Researcher: The target is a PadR-family transcription regulator N-terminal domain-containing protein: MGNSKLYRGSLHTIILKLLEEHGKMYGYEITQKVKEITKGELNITEGALYPALHKLEAEELLDVEIAKVENRLRKYYKLTEKGSIETESKLKELEEYIRNMHTLVNAKWSI

The starting minibinder is: MKSSSYEKLKKEFEELAEAFEELAERYKRRAERGDEEAAEELEIVREERAHFRRLEALFSAIFSN

Co-folded model of the target and the binder:
Amino acid sequence: MGNSKLYRGSLHTIILKLLEEHGKMYGYEITQKVKEITKGELNITEGALYPALHKLEAEELLDVEIAKVENRLRKYYKLTEKGSIETESKLKELEEYIRNMHTLVNAKWSI
Amino acid sequence: MKSSSYEKLKKEFEELAEAFEELAERYKRRAERGDEEAAEELEIVREERAHFRRLEALFSAIFSN
């Protein structure tokens, strides 16, 4: 079925959309929010999250800011302008994917 | 504008879920009559339905919070 591979591609879209909605987030906030949203079904470890953040940063879709919170230095992630554009593009691709699947399901129906 | 786009996506998810449910029901009825190919297709349809419902819930939660 390949369901897990679709969710892996969705992790990048999820990260981008969360940052668009919430502005700056540090890594722990992102993991907690994804866990909350998926009710634990997409259990993102730091081992999965930080490679994804690094890749998005390398693609210039994220910026990093360093801020002091409660006497600790924390890295905040935020979208770049390119990241904001890419987020819209990825959401449009998702819409097209869902619409195409609906068409396919209806075609099987007609058979 | 974003809000409008999200509502369109949500509607597409809901319509797809209904389509899968109706398709699953058709395969279920055929499988109950001994159609082994329909039984195999039913399982595929159920897996796809679950996948898309999970995807819908994920994006719905993101847009709601």
């Amino acid at each position: 079925m390949g369901n897990s591979k679709l969710y892996r591609g969705s992790l990048h879209t999820i990260i981008l959309k969360l940052l668009e909605e919430h502005g700056k987030m540090y890594g722990y906030e992102i993991t907690q929010k994804v866990k909350e949203i998926t009710k634990g079904e997409l259990n993102i470890t730091e081992g999965a999250l930080y490679p994804a953040l690094h890749k998005l940063e390398a693609e210039e879709l994220l910026d990093v800011e360093i801020a002091k919170v409660e006497n600790r230095l924390r890295k905040y992630y935020k979208l770049t302008e390119k990241g904001s554009i890419e987020t819209e593009s990825k959401l449009k691709e998702l819409e097209e994917y869902i619409r195409n699947m609906h068409t396919l399901v209806n075609a099987k129906w007609s058979i | 504008m974003k809000s409008s786009s999200y509502e369109k996506l949500k509607k597409e998810f809901e319509e797809l879920a209904e389509a899968f449910e109706e398709l699953a029901e058709r395969y279920k009825r055929r499988a109950e009559r001994g159609d082994e190919e329909a039984a195999e297709e039913l399982e595929i349809v159920r897996e796809e339905r679950a996948h898309f419902r999970r995807l819908e819930a994920l994006f719905s939660a993101i847009f709601s919070n």

What is the site like?

Modeller: It is mostly helical. One stretch of the target includes L6, I14, K17 and I37, and another runs from E88 to W109, mixing hydrophobic and charged side chains. All structures and binding effects here are predicted, not measured. The starting binder, our first lead, has no reliable placement on the target.

Researcher: Are K2M, E22K and E48K likely to make the binder stickier?

Modeller: No, likely unchanged, so the lead stays. None of the new side chains, in the opening loop, first helix and second helix respectively, keeps hold of the target.

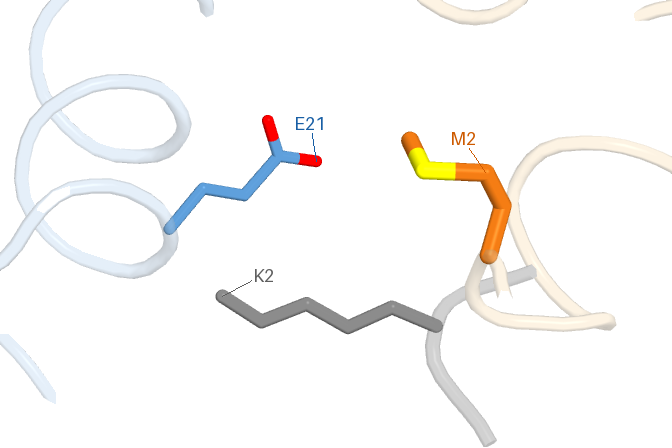
K2M near target E21, with the old binder overlaid on the new pose; close-ups show old side chains gray, new ones orange and target residues blue. These views use one predicted model apiece and draw its polar contacts as dashes; some don't hold up in repeat predictions, and the text doesn't count them.

Researcher: With E22R alone, is binding tightened or loosened?

Modeller: Tightened, by the look of it, and this becomes the current lead. The binder now settles into place, with R22 against target W109. Arginine's flat, charged tip suits an aromatic ring, which may be why it settles where the lysine at 22 finds no partner.

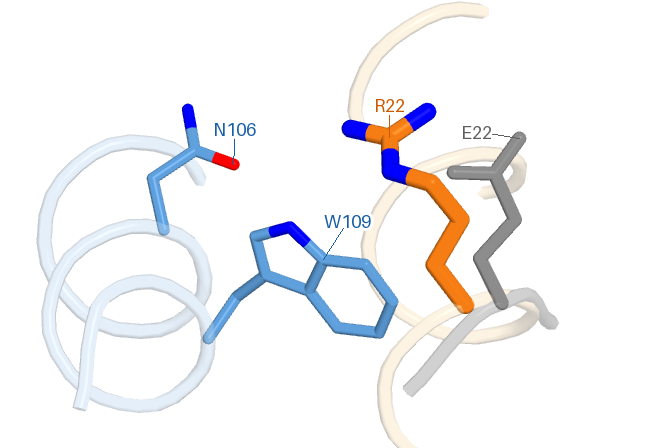
E22R with target N106 and W109.

Researcher: Following L9T and F63Y, how does the binder compare with the current lead?

Modeller: It is predicted to bind worse, and its placement becomes uncertain. Binder L9 lies against target L94 and E95, and binder F63 against target K17. Both changes add hydroxyls to greasy contacts, and either could be responsible.

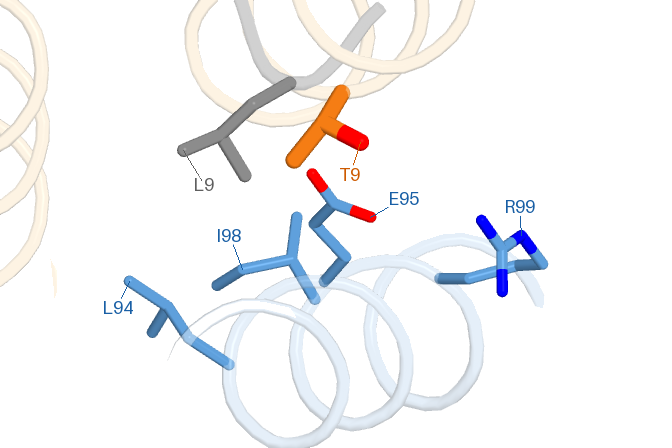
L9T with target L94, E95, I98 and R99.

Researcher: Is it true that H51W, R54V and I62S would leave binding unaffected?

Modeller: No, predicted binding drops sharply, with no dependable pose. In the second helix, H51 and R54 only graze the target, whereas I62 nestles against target I14, K17 and I37. Losing that hydrophobic bulk is my main suspect, though it isn't isolated.

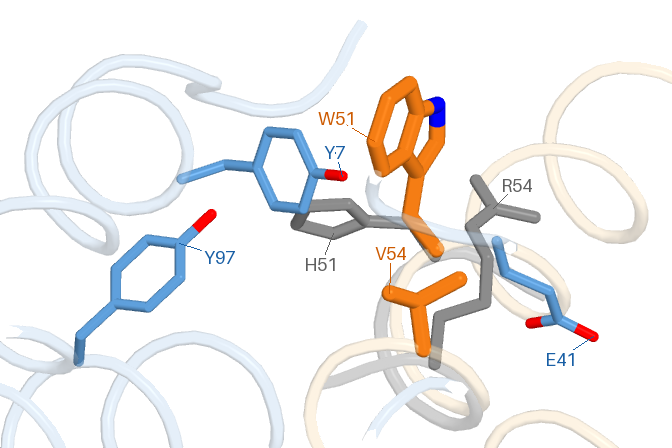
H51W and R54V overlaid on the earlier pose, with target Y7, E41 and Y97.

Researcher: Are E12A and R26K likely to make it stickier?

Modeller: Yes, likely stickier, and both carry forward. Position 12 trades a salt bridge with target R99 for close packing on I98 and R99, while binder E15 takes over the bridge. K26 keeps the old arginine's hydrogen bonds to the target backbone at K108 and W109, though not I111. The credit can't be divided.

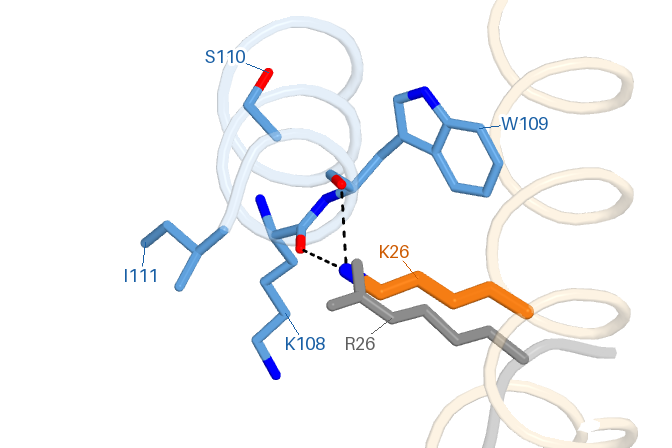
R26K with target K108, W109, S110 and I111.

Researcher: Do A12S, K26P and F59Y tighten or loosen binding?

Modeller: They loosen it greatly, by the look of it, leaving no clear pose. Proline cannot make K26's hydrogen bonds and tends to disrupt helices. The other changes add polarity where A12 meets target I98 and F59 meets target I14 and L94.

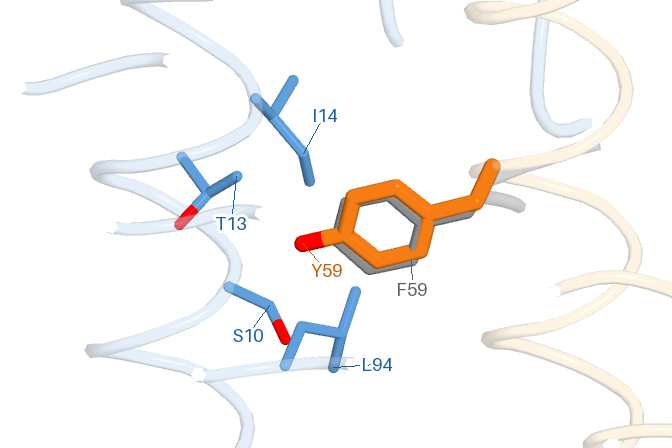
F59Y with target S10, T13, I14 and L94.

Researcher: How does the binder compare after F59Y and F63E?

Modeller: It is expected to bind far worse, again without a settled position. Besides adding the hydroxyl at 59, this step removes the ring resting on target K17 and L91. Glutamate might pair with lysine, but probably cannot replace that nonpolar surface.

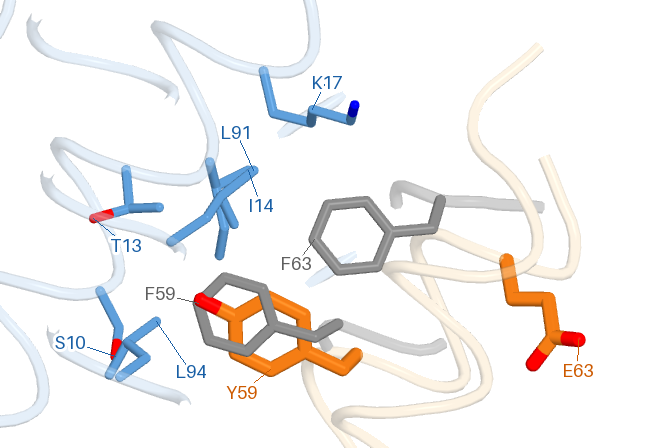
F59Y and F63E with target T13, I14, K17, L91 and L94.

Researcher: Would F59Y with I62N leave binding unaffected?

Modeller: No, computed binding falls steeply and the binder shifts. Y59 merely brushes the target, and N62 loses isoleucine's hold on target I14, K17 and I37. This patch seems to disfavor polar groups, although F59Y never appears alone.

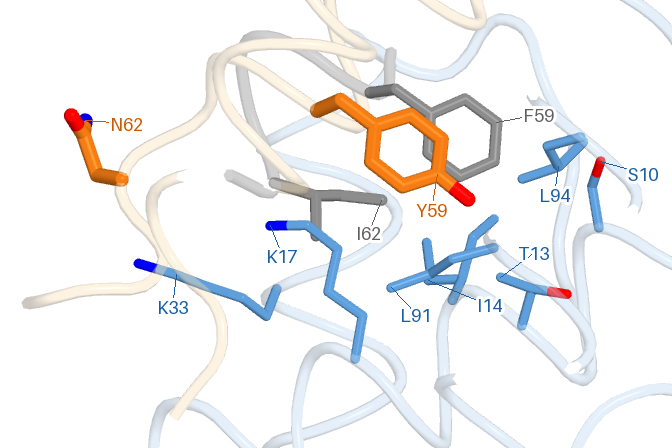
F59Y and I62N with target T13, I14, K17, K33 and L94.

Researcher: Are F13M, E15D and R54W likely to make it stickier?

Modeller: No, likely less sticky. M13 still meets target I98, and W54 gains contact with target Y7 and L42. But D15 lies against target H102 without the bridge to R99, perhaps because aspartate is too short.

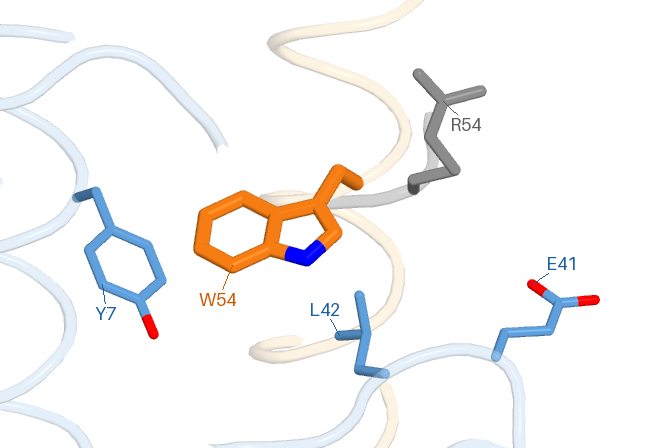
R54W with target Y7, E41 and L42.

Researcher: With A12I and A19Q, is binding tightened or loosened?

Modeller: Much loosened, the prediction suggests, and the pose becomes unreliable. These first-helix alanines face the target, A12 at I98 and R99, and A19 at V105. Larger side chains may hold the helices apart.

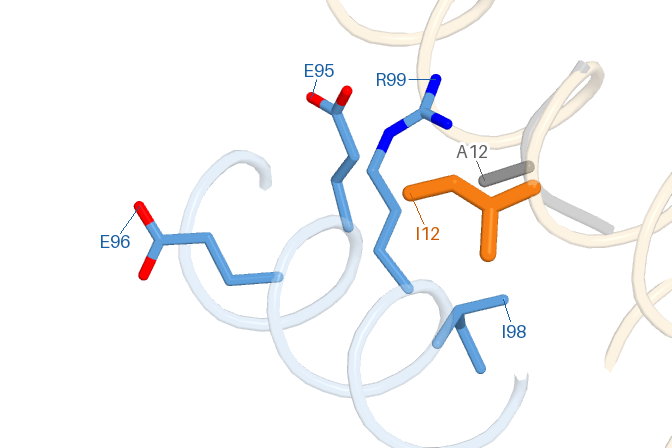
A12I overlaid on the earlier pose, with target E95, I98 and R99.

Researcher: How does E47G compare with the current lead?

Modeller: It should bind comparably, and isn't kept. Neither residue at this second-helix position has a lasting target contact, and the small packing shifts elsewhere appear to balance out.

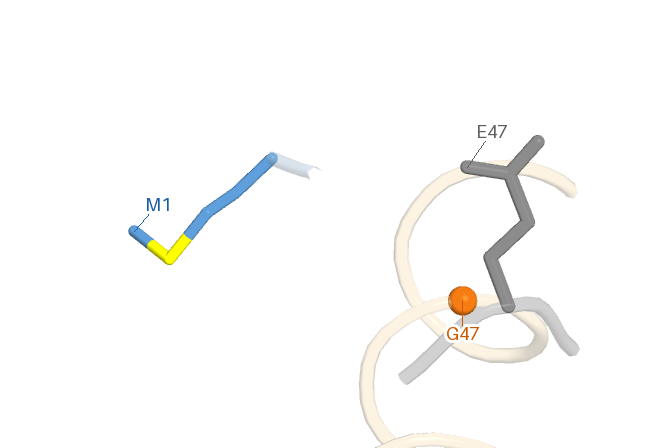
E47G with target M1.

Researcher: Would F13G, L23I and L55P leave binding unaffected?

Modeller: No, modelled binding drops heavily. G13 hardly reaches target I98, position 23 moves from target V105 and K108 to W109, and binder K26 loses its hydrogen bonds. P55 still touches target L6, but proline and glycine may destabilize their helices.

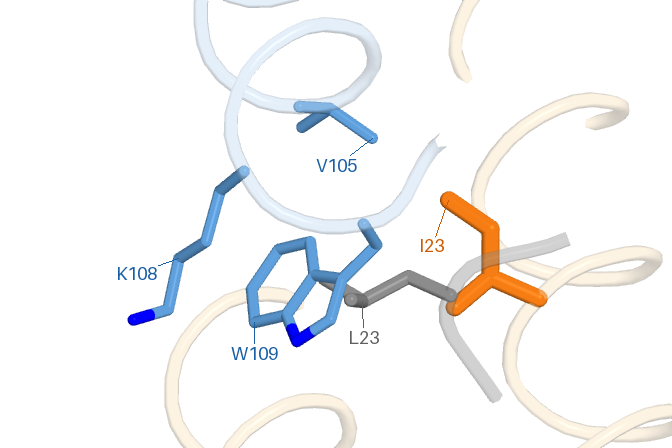
L23I with target V105, K108 and W109.

Researcher: Are Y6H, K8R and N65Q likely to make it stickier?

Modeller: Yes, likely stickier, giving a new lead. R8 adds a salt bridge to lysine's packing on target E95. At the binder's tail, where asparagine made only glancing contact, Q65 hydrogen-bonds to target K33. Extra reach may help both. Position 6 stays uninvolved.

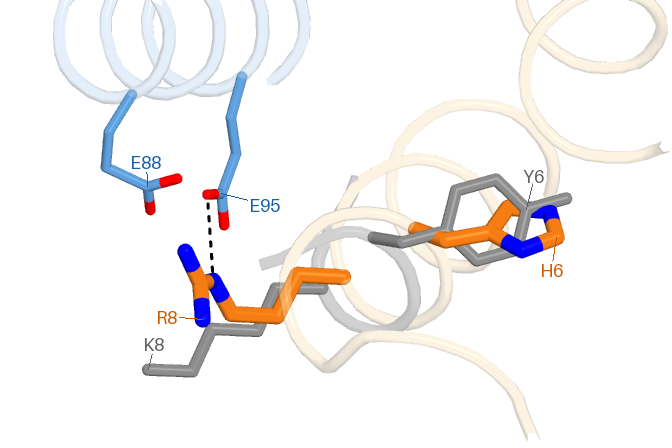
K8R and Y6H with target E88 and E95.

Researcher: Do L16F, F20Y and I62F tighten or loosen binding?

Modeller: They are predicted to loosen it greatly. F16 adds target V105 to its neighbors, Y20 loses target M101, and F62 swaps target I37 for L18. The contacts hardly explain so large a drop; crowding is possible.

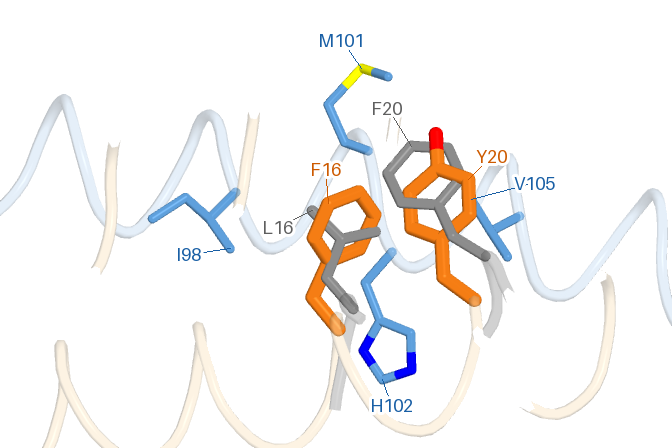
L16F and F20Y with target I98, M101, H102 and V105.

Researcher: How does the binder compare following F13L and R22F?

Modeller: It is expected to bind worse. L13 still touches target I98 and F22 target W109, but binder A19 and L23 come off target V105. The first helix may sit differently, though I can't say which change moves it.

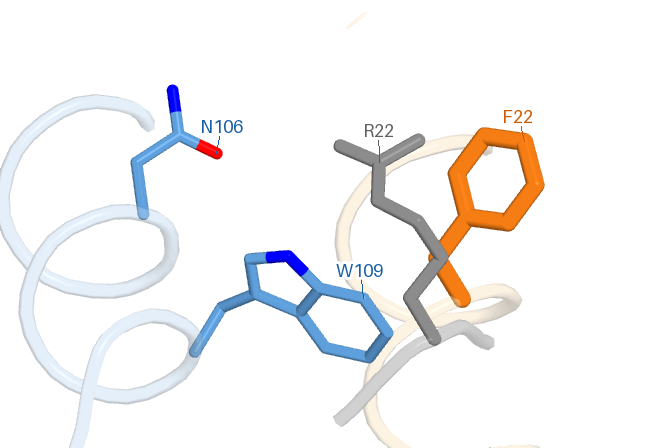
R22F with target N106 and W109.

Researcher: Would A12G and L16W leave binding unaffected?

Modeller: No, predicted binding falls sharply and no firm pose remains. Glycine removes the methyl resting on target I98 and R99, while tryptophan may overfill leucine's space among target I98, M101 and H102.

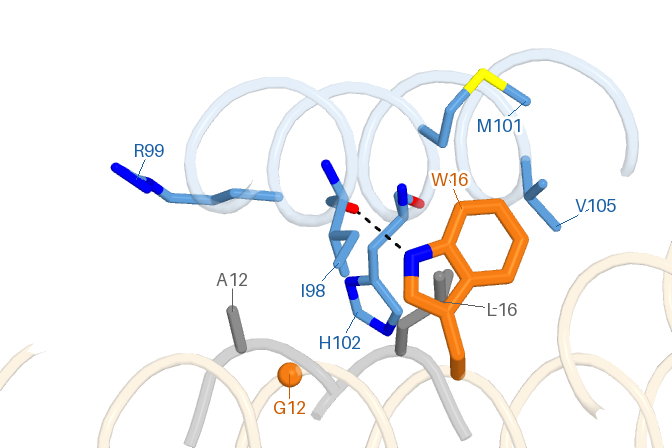
L16W and A12G with target I98, R99, M101, H102 and V105.

Researcher: Are E36K and R54K likely to make it stickier?

Modeller: No, likely unchanged, so neither is kept. Binder position 36 stays clear of the target. K54 keeps the positive charge but only skims target E41, where arginine rests against it, suggesting that contact matters little.

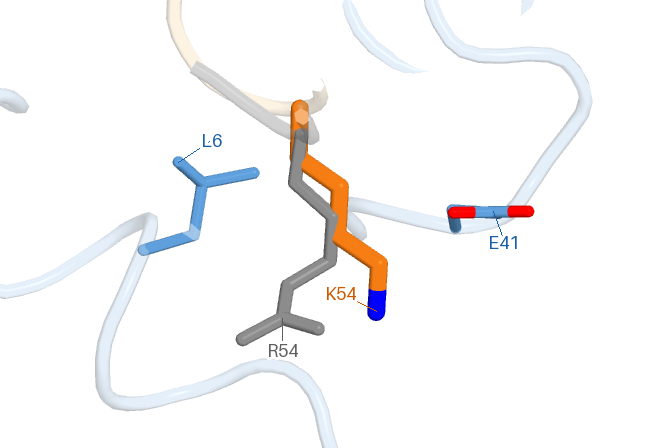
R54K with target L6 and E41.

Researcher: With H51E and A61G, is binding tightened or loosened?

Modeller: Tightened, by the look of it, and both join the lead. Their own contacts don't explain it: position 51 eases off target L6, and 61 still only grazes target I37. A small repositioning may matter, since binder F52 now meets target L6, binder L23 reaches target W109, and binder R22 hydrogen-bonds to target N106.

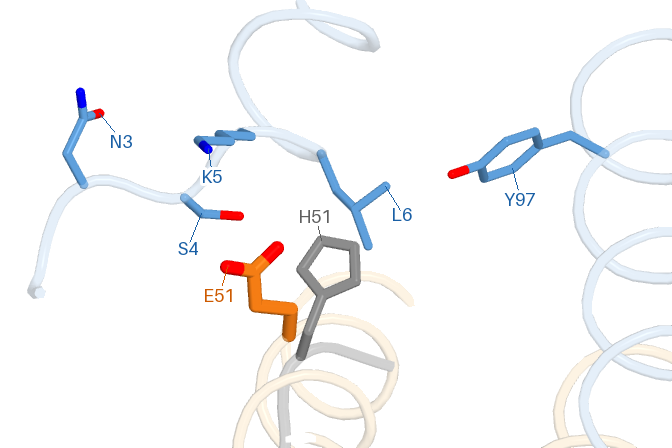
H51E with target S4, K5, L6 and Y97.

Researcher: How does the binder compare after K2S, F13Q and L55M?

Modeller: It is predicted to bind worse. S2 just brushes target E88, and M55 keeps leucine's contact with target L6. However, polar Q13 scarcely touches target I98, and binder F52 loses target L6, Y97 and M101, suggesting that the hydrophobic cluster loosens.

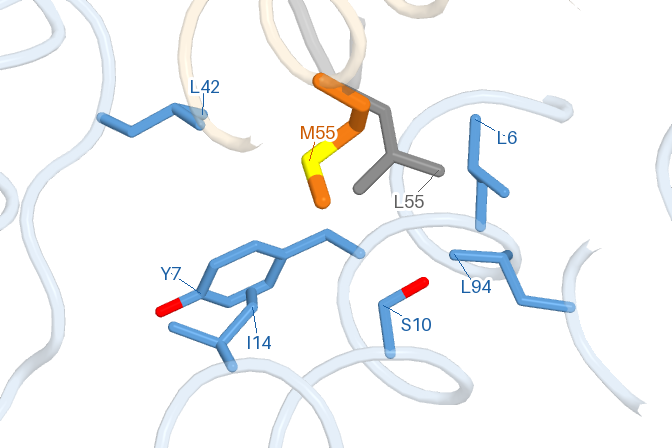
L55M with target L6, Y7, I14, L42 and L94.

Researcher: Which design comes out best overall?

Modeller: The one carrying Y6H, K8R, E12A, E22R, R26K, H51E, A61G and N65Q. It has a well-defined modelled interface and is predicted to bind far better than the start: MKSSSHERLKKAFEELAEAFERLAEKYKRRAERGDEEAAEELEIVREERAEFRRLEALFSGIFSQ

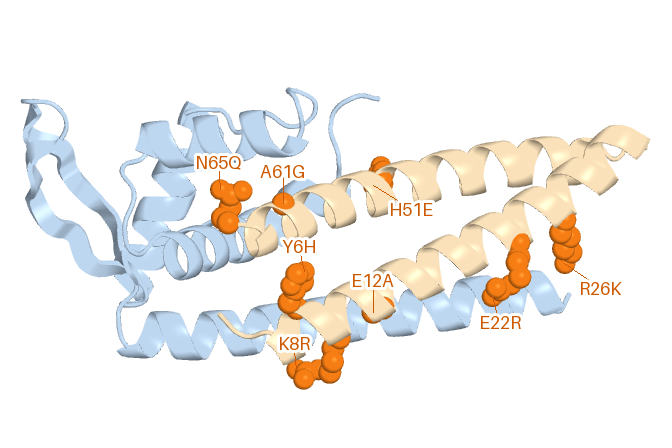
The final complex, with the target pale blue, the binder pale orange and changed side chains as orange spheres.

Researcher: What does this target want from a binder?

Modeller: The predictions favor two helices with a closely fitted hydrophobic face. On the first, binder L9, F13, L16, F20 and L23 cover the target from L94 to W109, with small alanines at 12 and 19. On the second, binder F52 and L55 cover target L6, while binder L58, F59, I62 and F63 cover the region around target I14, K17 and L91.

At the edges, they favor long, positive side chains: binder R8 for target E95, binder R22 for target N106 and W109, and binder K26 for the target's terminal backbone. They disfavor polar groups or extra bulk within the hydrophobic face, and proline or glycine at helical packing positions. Most changes come in groups, so these patterns are firmer than the verdict on any one residue.